# Tuning a nanobody against hemerythrin

Our target is hemerythrin from Colwelliaceae: MSLIEWDHAKLSVGIESIDREHQVIVEFINDIAKNINKNAPADYLEMLFDRLISYTQYHFASEEAYFKHLSMQDVLLHRLQHKHFIEQLYAYKMDVHHNVTTVLLDNLLDWFVSHIQSEDRKLIQAINK

Our starting binder is this nanobody, numbered sequentially along its chain: QVQLQESGGGLVQAGGSLRLSCAASGSIIPIEFSGWYRQAPGKEREFVAGILGNGKTYYADSVKGRFTISRDNAKNTVYLQMNSLKPEDTAVYYCAVEALVPVSPGSNDPDLEKYWGQGTQVTVSS

The two are predicted to dock like this:
């Protein structure tokens, strides 16, 4: 299992503010993984998840402001992926003491990277065209 | 830019109380997180208390029931009320704030910025 380091060449979507927001989300996930490995107290882990959820909702709102550039089908798909990611974060938060491991966080991070490389890039390409 | 000014530290007898303040100033969009951390000599910095923008609070086990974090949004100030102080609470206390700040004047694209105070000494004598 591994944490992801930010690789600008692989992960940039071409808009500086969105790239910074993606980096913040990656940093939050990496920080949660580090604290799980240190056996951090439950309240601290819950706080980290709540901070990640709050920031992710802000980030998704930033992206959704650009949805006027997408087809209706692409908007629906993108919103569904955002909803799914938030639901997964809440599910992990609820299980922070029992079932959340760095392996589960690595899977979450892989999903997020896939989302960036597919739907977010599609959005940015639509903005630029 | 956000600037943090901590106050309220000092010397107090065991069993006493102190109230720390951390005032944020500068061009500010709403604060997303405020927290207090502490570091005793020879020890790692540890989390003490935190408050999110929605008002939810979090406490380290060692301070639950004795410390209360609160925020005055009108003054952009976060407080830590410390009651029933113990010698083990002796440390430098640091305020931390995360806020959305415009990347440039007049921009609609804020960035999440993290800020730390300089620290204020709390000393609890027995």
């Amino acid at each position: 299992m591994s944490l992801i380091e930010w690789d600008h060449a692989k992960l940039s979507v071409g808009i500086e503010s969105i790239d910074r927001e993606h980096q913040v989300i990656v940093e939050f996930i990496n920080d949660i993984a580090k604290n799980i490995n240190k056996n951090a107290p439950a309240d601290y882990l819950e706080m980290l998840f709540d901070r990640l959820i709050s920031y992710t909702q802000y980030h998704f709102a930033s992206e959704e402001a650009y949805f006027k550039h997408l087809s209706m089908q692409d908007v629906l798909l993108h919103r569904l992926q955002h909803k799914h990611f938030i639901e997964q974060l809440y599910a992990y938060k609820m299980d922070v003491h029992h079932n959340v491991t760095t392996v589960l966080l690595d899977n979450l991070l892989d999903w997020f990277v896939s989302h960036i490389q597919s739907e977010d890039r599609k959005l940015i390409q639509a903005i630029n065209k | 830019q956000v600037q943090l000014q901590e106050s309220g530290g000092g010397l107090v007898q065991a069993g006493g109380s102190l109230r720390l303040s951390c005032a944020a100033s500068g061009s500010i969009i709403p604060i997303e997180f405020s927290g207090w951390y502490r570091q005793a000599p020879g020890k790692e910095r540890e989390f003490v208390a935190g408050i999110l923008g929605n008002g939810k609070t979090y406490y380290a086990d060692s301070v639950k029931g004795r410390f209360t974090i609160s925020r005055d949004n009108a003054k952009n100030t976060v407080y830590l009320q410390m009651n029933s102080l113990k010698p083990e609470d002796t440390a430098v206390y640091y305020c931390a704030v995360e806020a959305l700040v415009p990347v440039s004047p007049g921009s609609n694209d804020p960035d999440l910025e993290k800020y730390w105070g300089q620290g204020t000494q709390v000393t609890v004598s027995s």

Every structure and outcome here comes from computation, and none has been measured in an assay.

## Round 1: Tyr58Val

We begin in CDR2, where the binder's Tyr58 rests against target Glu46, Met47 and Asp50 and hydrogen-bonds to that aspartate. Suppose it becomes valine.

For binding to the target, Tyr58Val is predicted to be severely detrimental. The binder can no longer be placed with confidence. Valine is short and has no hydroxyl, so it probably gives up both the packing and the hydrogen bond. The starting design remains our reference, the best so far.

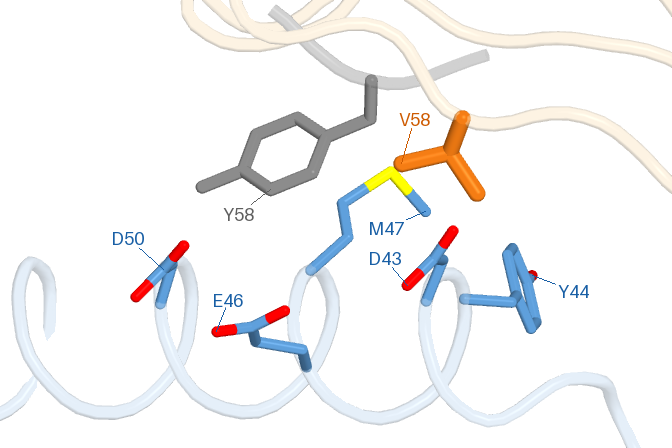
Tyr58Val, with the old side chain in gray, the new one in orange, and target residues including Glu46, Met47 and Asp50 in blue. Each close-up shows one of several predicted models, with close polar atoms joined by dashes; the discussion ignores those that don't recur across predictions.

## Round 2: Glu32Ser + Val103Leu

Now we take two substitutions together. Glu32 in CDR1 only grazes target Ser54, and Val103 in CDR3 just brushes target Arg20.

The pair is expected to leave the binder holding the target more tightly, and both enter the reference. Ser32 makes no consistent contact, while Leu103 lies against target Glu16, Ser17 and Arg20. Binder Tyr58 loses its contact with target Glu46. Leucine's longer reach is a plausible explanation, but we cannot divide the credit.

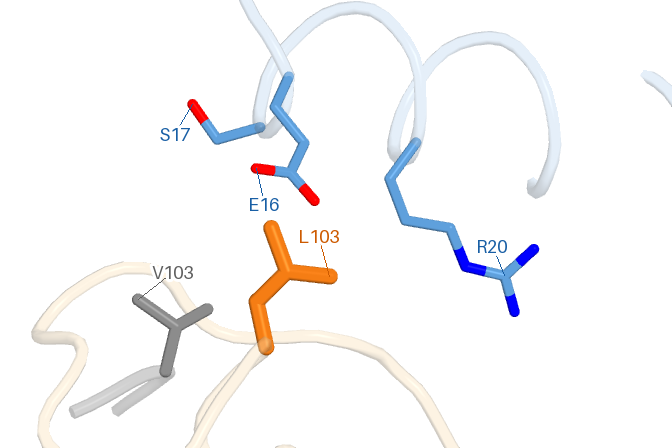
Val103Leu beside target Glu16, Ser17 and Arg20.

## Round 3: Asp111Tyr + Leu112Ile

These positions are neighbors in CDR3. Asp111 lies against target Arg20 and forms a salt bridge with it. Leu112 hydrogen-bonds to the same arginine through its backbone and touches target Phe28 and Tyr55.

Judged against the reference, this variant's predicted hold is far looser, and we set it aside. No reliable arrangement emerges. Tyrosine removes the charge that pairs with the arginine, and isoleucine's earlier branch may fit the aromatic rings poorly. Either or both could be responsible.

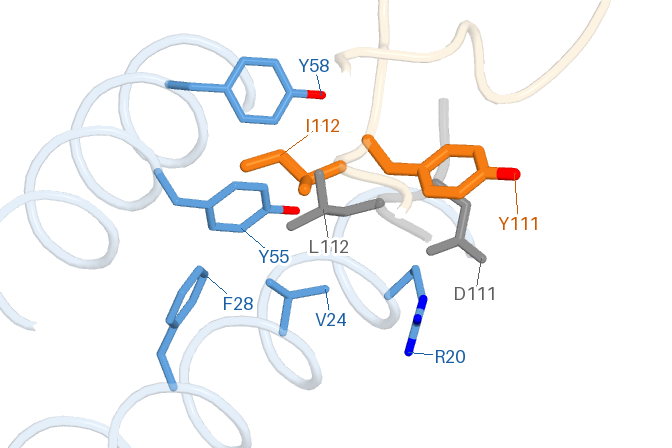
Asp111Tyr + Leu112Ile with target Arg20, Val24, Phe28, Tyr55 and Tyr58.

## Round 4: Tyr58Leu

Here leucine replaces the binder's Tyr58, which touches target Met47 and Asp50 and hydrogen-bonds to the latter.

In this variant, the computed bond with the target is much weaker than in the reference, so tyrosine stays. The binder's placement is uncertain. Leucine reaches further than valine, which suggests that extra hydrophobic bulk cannot stand in for a ring and hydroxyl.

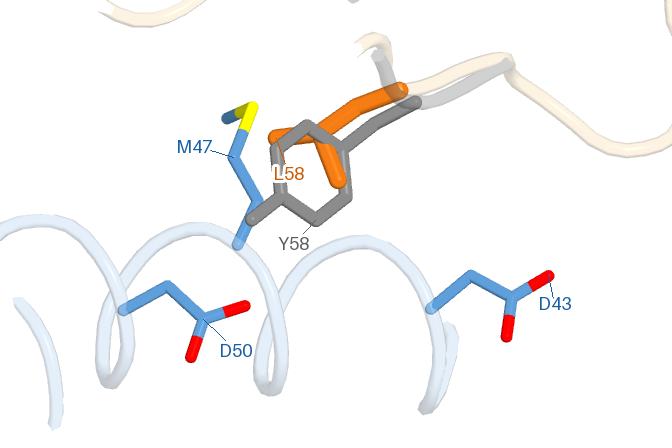
Tyr58Leu, laid onto the earlier design's pose, near target Asp43, Met47 and Asp50.

## Round 5: Gly50Leu

Gly50 in CDR2 makes only glancing contact with target Met47. What happens when it gains a leucine side chain?

For binding, Gly50Leu is predicted to be detrimental, and we keep glycine. The complex is too uncertain for us to read its contacts. Perhaps leucine crowds a methionine already flanked by binder Phe33, Phe47 and Tyr58.

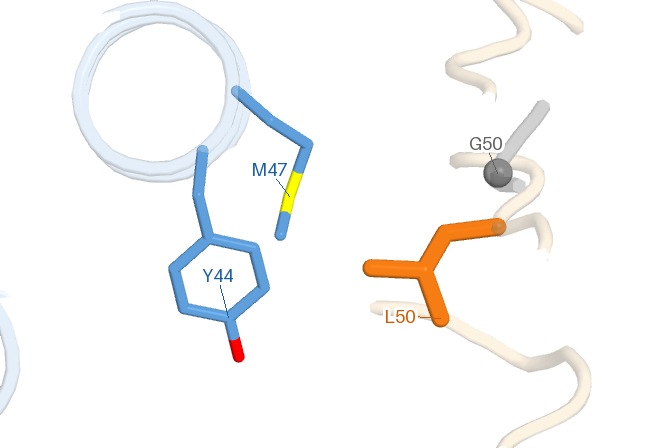
Gly50Leu beside target Tyr44 and Met47.

## Round 6: Asp109Met

In CDR3, Asp109 sits against target Ser17. Methionine replaces its charge with a flexible, nonpolar chain.

Asp109Met is expected to leave the binder attached about as tightly as before. Met109 touches the same serine, so this contact seems not to depend on charge. The reference keeps aspartate.

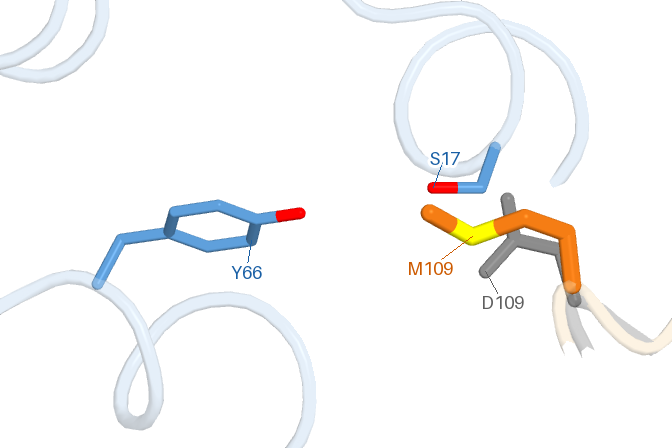
Asp109Met with target Ser17 and Tyr66.

## Round 7: Tyr58Phe

Phenylalanine keeps the ring that binder Tyr58 sets against target Met47 and Asp50, and omits the hydroxyl available to hydrogen-bond with Asp50.

Compared with the reference, the variant's modelled hold is far looser, and we drop it. There is no dependable placement to inspect. Since only the hydroxyl differs, we can infer that its hydrogen bond is an important part of this interface.

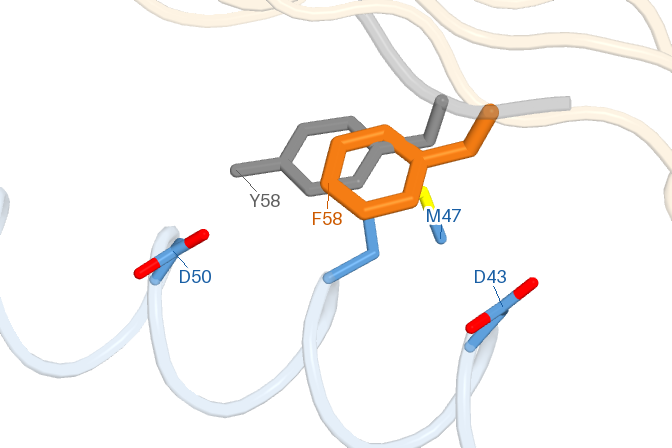
Tyr58Phe near target Asp43, Met47 and Asp50.

## Round 8: Phe33Arg

Over in CDR1, Phe33 leans on target Met47 and Arg51. It now becomes arginine.

In this variant, the predicted bond with the target is much weaker than in the reference, so Phe33 stays. We get no trustworthy picture of the complex. The substitution probably costs aromatic packing while bringing a positive charge up to the target's own arginine.

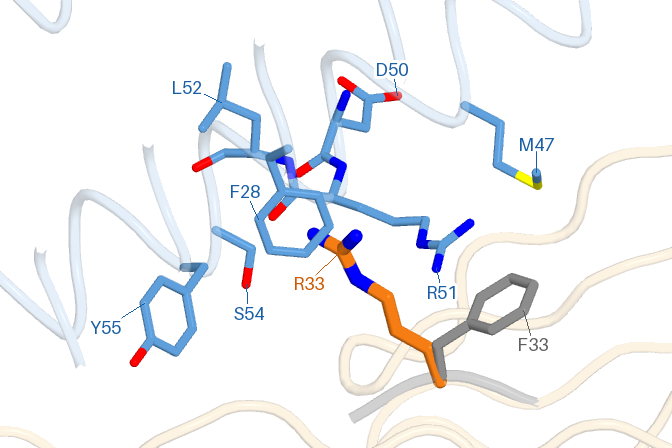
Phe33Arg, laid onto the earlier design's pose, among target residues including Met47, Asp50 and Arg51.

## Round 9: Tyr58Arg

Arginine next replaces binder Tyr58, which contacts target Met47 and hydrogen-bonds to the negatively charged Asp50.

For binding, the computed effect is strongly detrimental, and the reference stands. The binder's position is unresolved. Arginine could in principle pair with aspartate, but a charge on a flexible chain apparently cannot replace a hydroxyl held on a rigid ring.

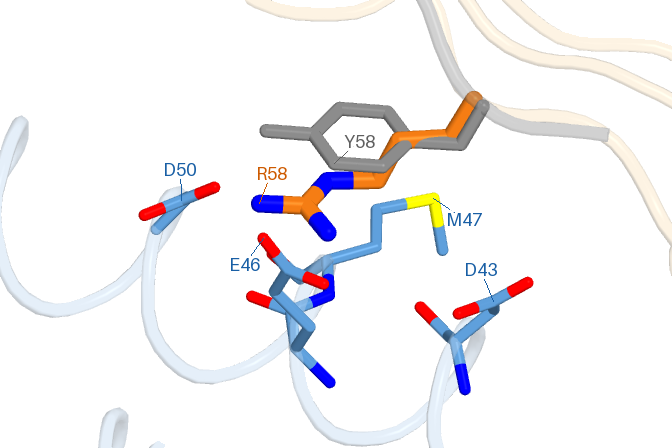
Tyr58Arg, laid onto the earlier design's pose, with target Asp43, Glu46, Met47 and Asp50.

## Round 10: Phe33Gln + Tyr58Phe

Both of these binder rings touch target Met47. Phe33 also meets target Arg51, and Tyr58 hydrogen-bonds to target Asp50.

Together, the substitutions are expected to leave the binder attached far less tightly, and neither is kept. Again the placement is unreliable. Tyr58Phe alone already brings a large predicted loss, so we learn little about glutamine at position 33.

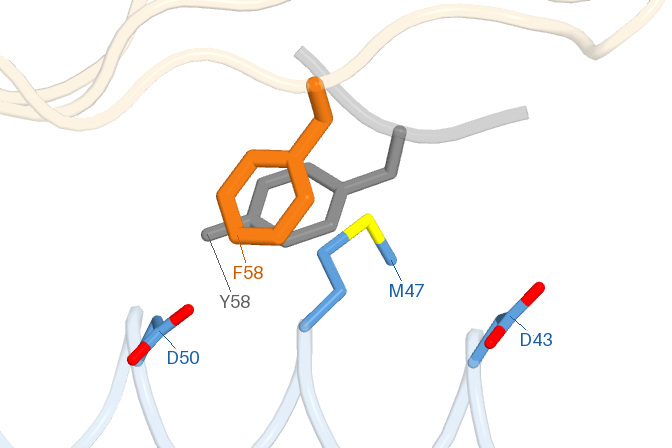
Tyr58Phe, one of this round's substitutions, near target Asp43, Met47 and Asp50.

## Round 11: Glu98Asp

Glu98 in CDR3 forms a salt bridge with target Arg51. Aspartate offers the same charge on a chain one carbon shorter.

Judged against the reference, this variant's predicted hold is firmer, and we carry Asp98 forward. The salt bridge persists. Elsewhere, the binder's framework Tyr37 gains a hydrogen bond to target Tyr44, and binder Tyr58 regains contact with target Glu46. The shorter bridge may let the two surfaces settle together more snugly.

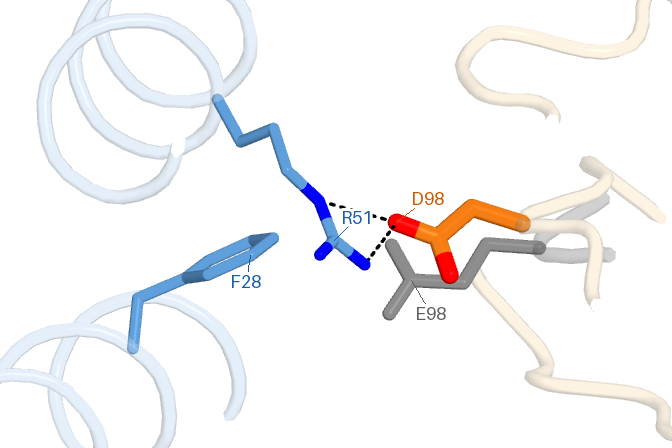
Glu98Asp with target Phe28 and Arg51.

## Round 12: Lys56Arg

Lys56 in CDR2 forms salt bridges with target Glu46 and Asp50, close to the positive charge of target Lys93. It becomes arginine.

In this variant, the modelled bond is about as strong as in the reference, which keeps lysine. Arg56 has the same partners and the same positive neighbor. Binder Lys114 picks up target Phe28, while binder Tyr58 lets go of target Glu46. Either positive side chain seems to serve.

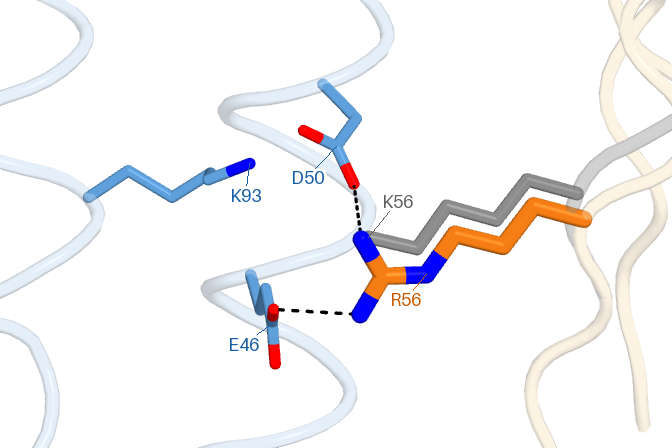
Lys56Arg among target Glu46, Asp50 and Lys93.

## Round 13: Pro30Asn

Asparagine now replaces Pro30, a CDR1 residue with no lasting contact with the target.

For binding, Pro30Asn is predicted to be beneficial, and it joins the reference. Asn30 makes no lasting contact either. Binder Lys114 gains target Phe28 and binder Tyr58 loses target Glu46, but we just saw that exchange bring no gain. The contacts therefore don't explain this result, though removing proline may let the loop relax.

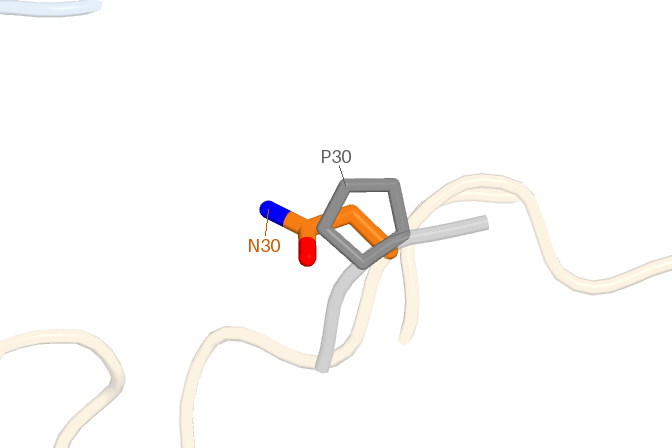
Pro30Asn, with no target residue close enough to be drawn.

## Round 14: Glu113Tyr

Glu113 in CDR3 forms a salt bridge with target Arg20. Tyrosine puts an uncharged aromatic side chain there.

Glu113Tyr is expected to leave the binder holding less tightly, so glutamate stays. Tyr113 lies against target Val24 and Phe28, and the binder shifts. Its Leu100 gains contact with the target's Tyr58, but its Tyr37 loses both packing and hydrogen bond with target Tyr44, and its Leu103 loses target Glu16. The new packing apparently cannot repay those losses and the missing salt bridge.

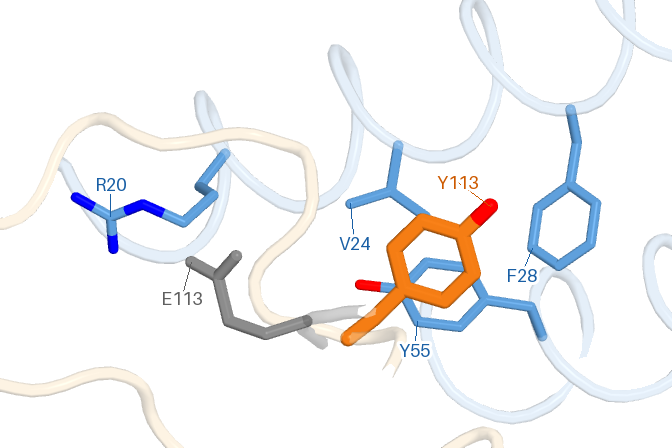
Glu113Tyr with target Arg20, Val24, Phe28 and Tyr55.

## Round 15: Tyr58Thr

Binder Tyr58 still touches target Met47 and Asp50, with a hydrogen bond to the aspartate. Threonine also carries a hydroxyl, on a smaller side chain.

Against the reference, this variant's computed hold is far looser, and we keep tyrosine. Thr58 touches only target Met47, and binder Lys56 loses its salt bridge with target Glu46. Threonine's hydroxyl probably sits too near the backbone to reach the aspartate.

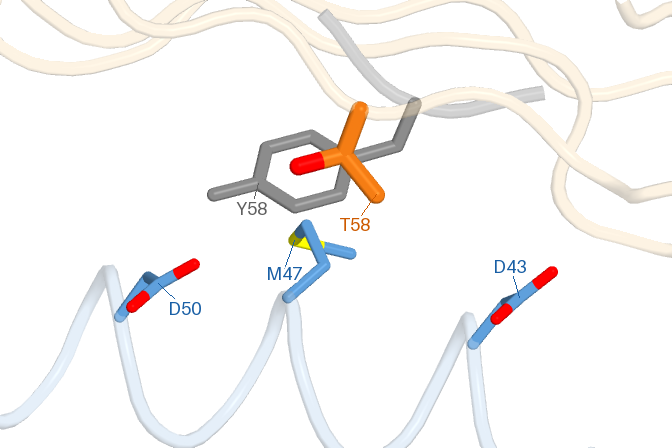
Tyr58Thr near target Asp43, Met47 and Asp50.

## Pro30Asn + Glu32Ser + Glu98Asp + Val103Leu

Our best design carries these four substitutions and is predicted to bind far better than the starting one: QVQLQESGGGLVQAGGSLRLSCAASGSIINISFSGWYRQAPGKEREFVAGILGNGKTYYADSVKGRFTISRDNAKNTVYLQMNSLKPEDTAVYYCAVDALVPLSPGSNDPDLEKYWGQGTQVTVSS

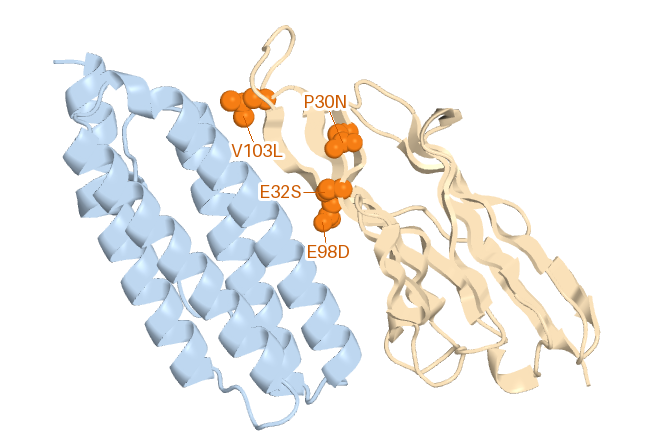
The final complex, with the target in pale blue, the binder in pale orange, and the side chains that differ from the start as orange spheres.

So what does this target want from a binder? Most clearly, the predictions favor tyrosine at binder position 58, with a ring against target Met47 and a hydroxyl that reaches Asp50. Valine, leucine, phenylalanine, arginine and threonine all fall far short. Nearby, they favor phenylalanine over arginine at binder position 33, and glycine over leucine at 50. Framework Tyr37 and Phe47 meet target Tyr44, though neither is tested here.

They also favor complementary charges: a short aspartate at binder position 98 for target Arg51, lysine or arginine at 56 for target Glu46 and Asp50, and glutamate at 113 for target Arg20. Binder Asp111 and Leu112 look worth keeping, as do Ser32 and Leu103, although each pair is judged only as a unit. Binder position 30 does better with asparagine than proline, and 109 accepts aspartate or methionine.

What the predictions advise against is removing the hydroxyl of binder Tyr58, crowding target Met47, and trading a salt bridge to target Arg20 for aromatic bulk.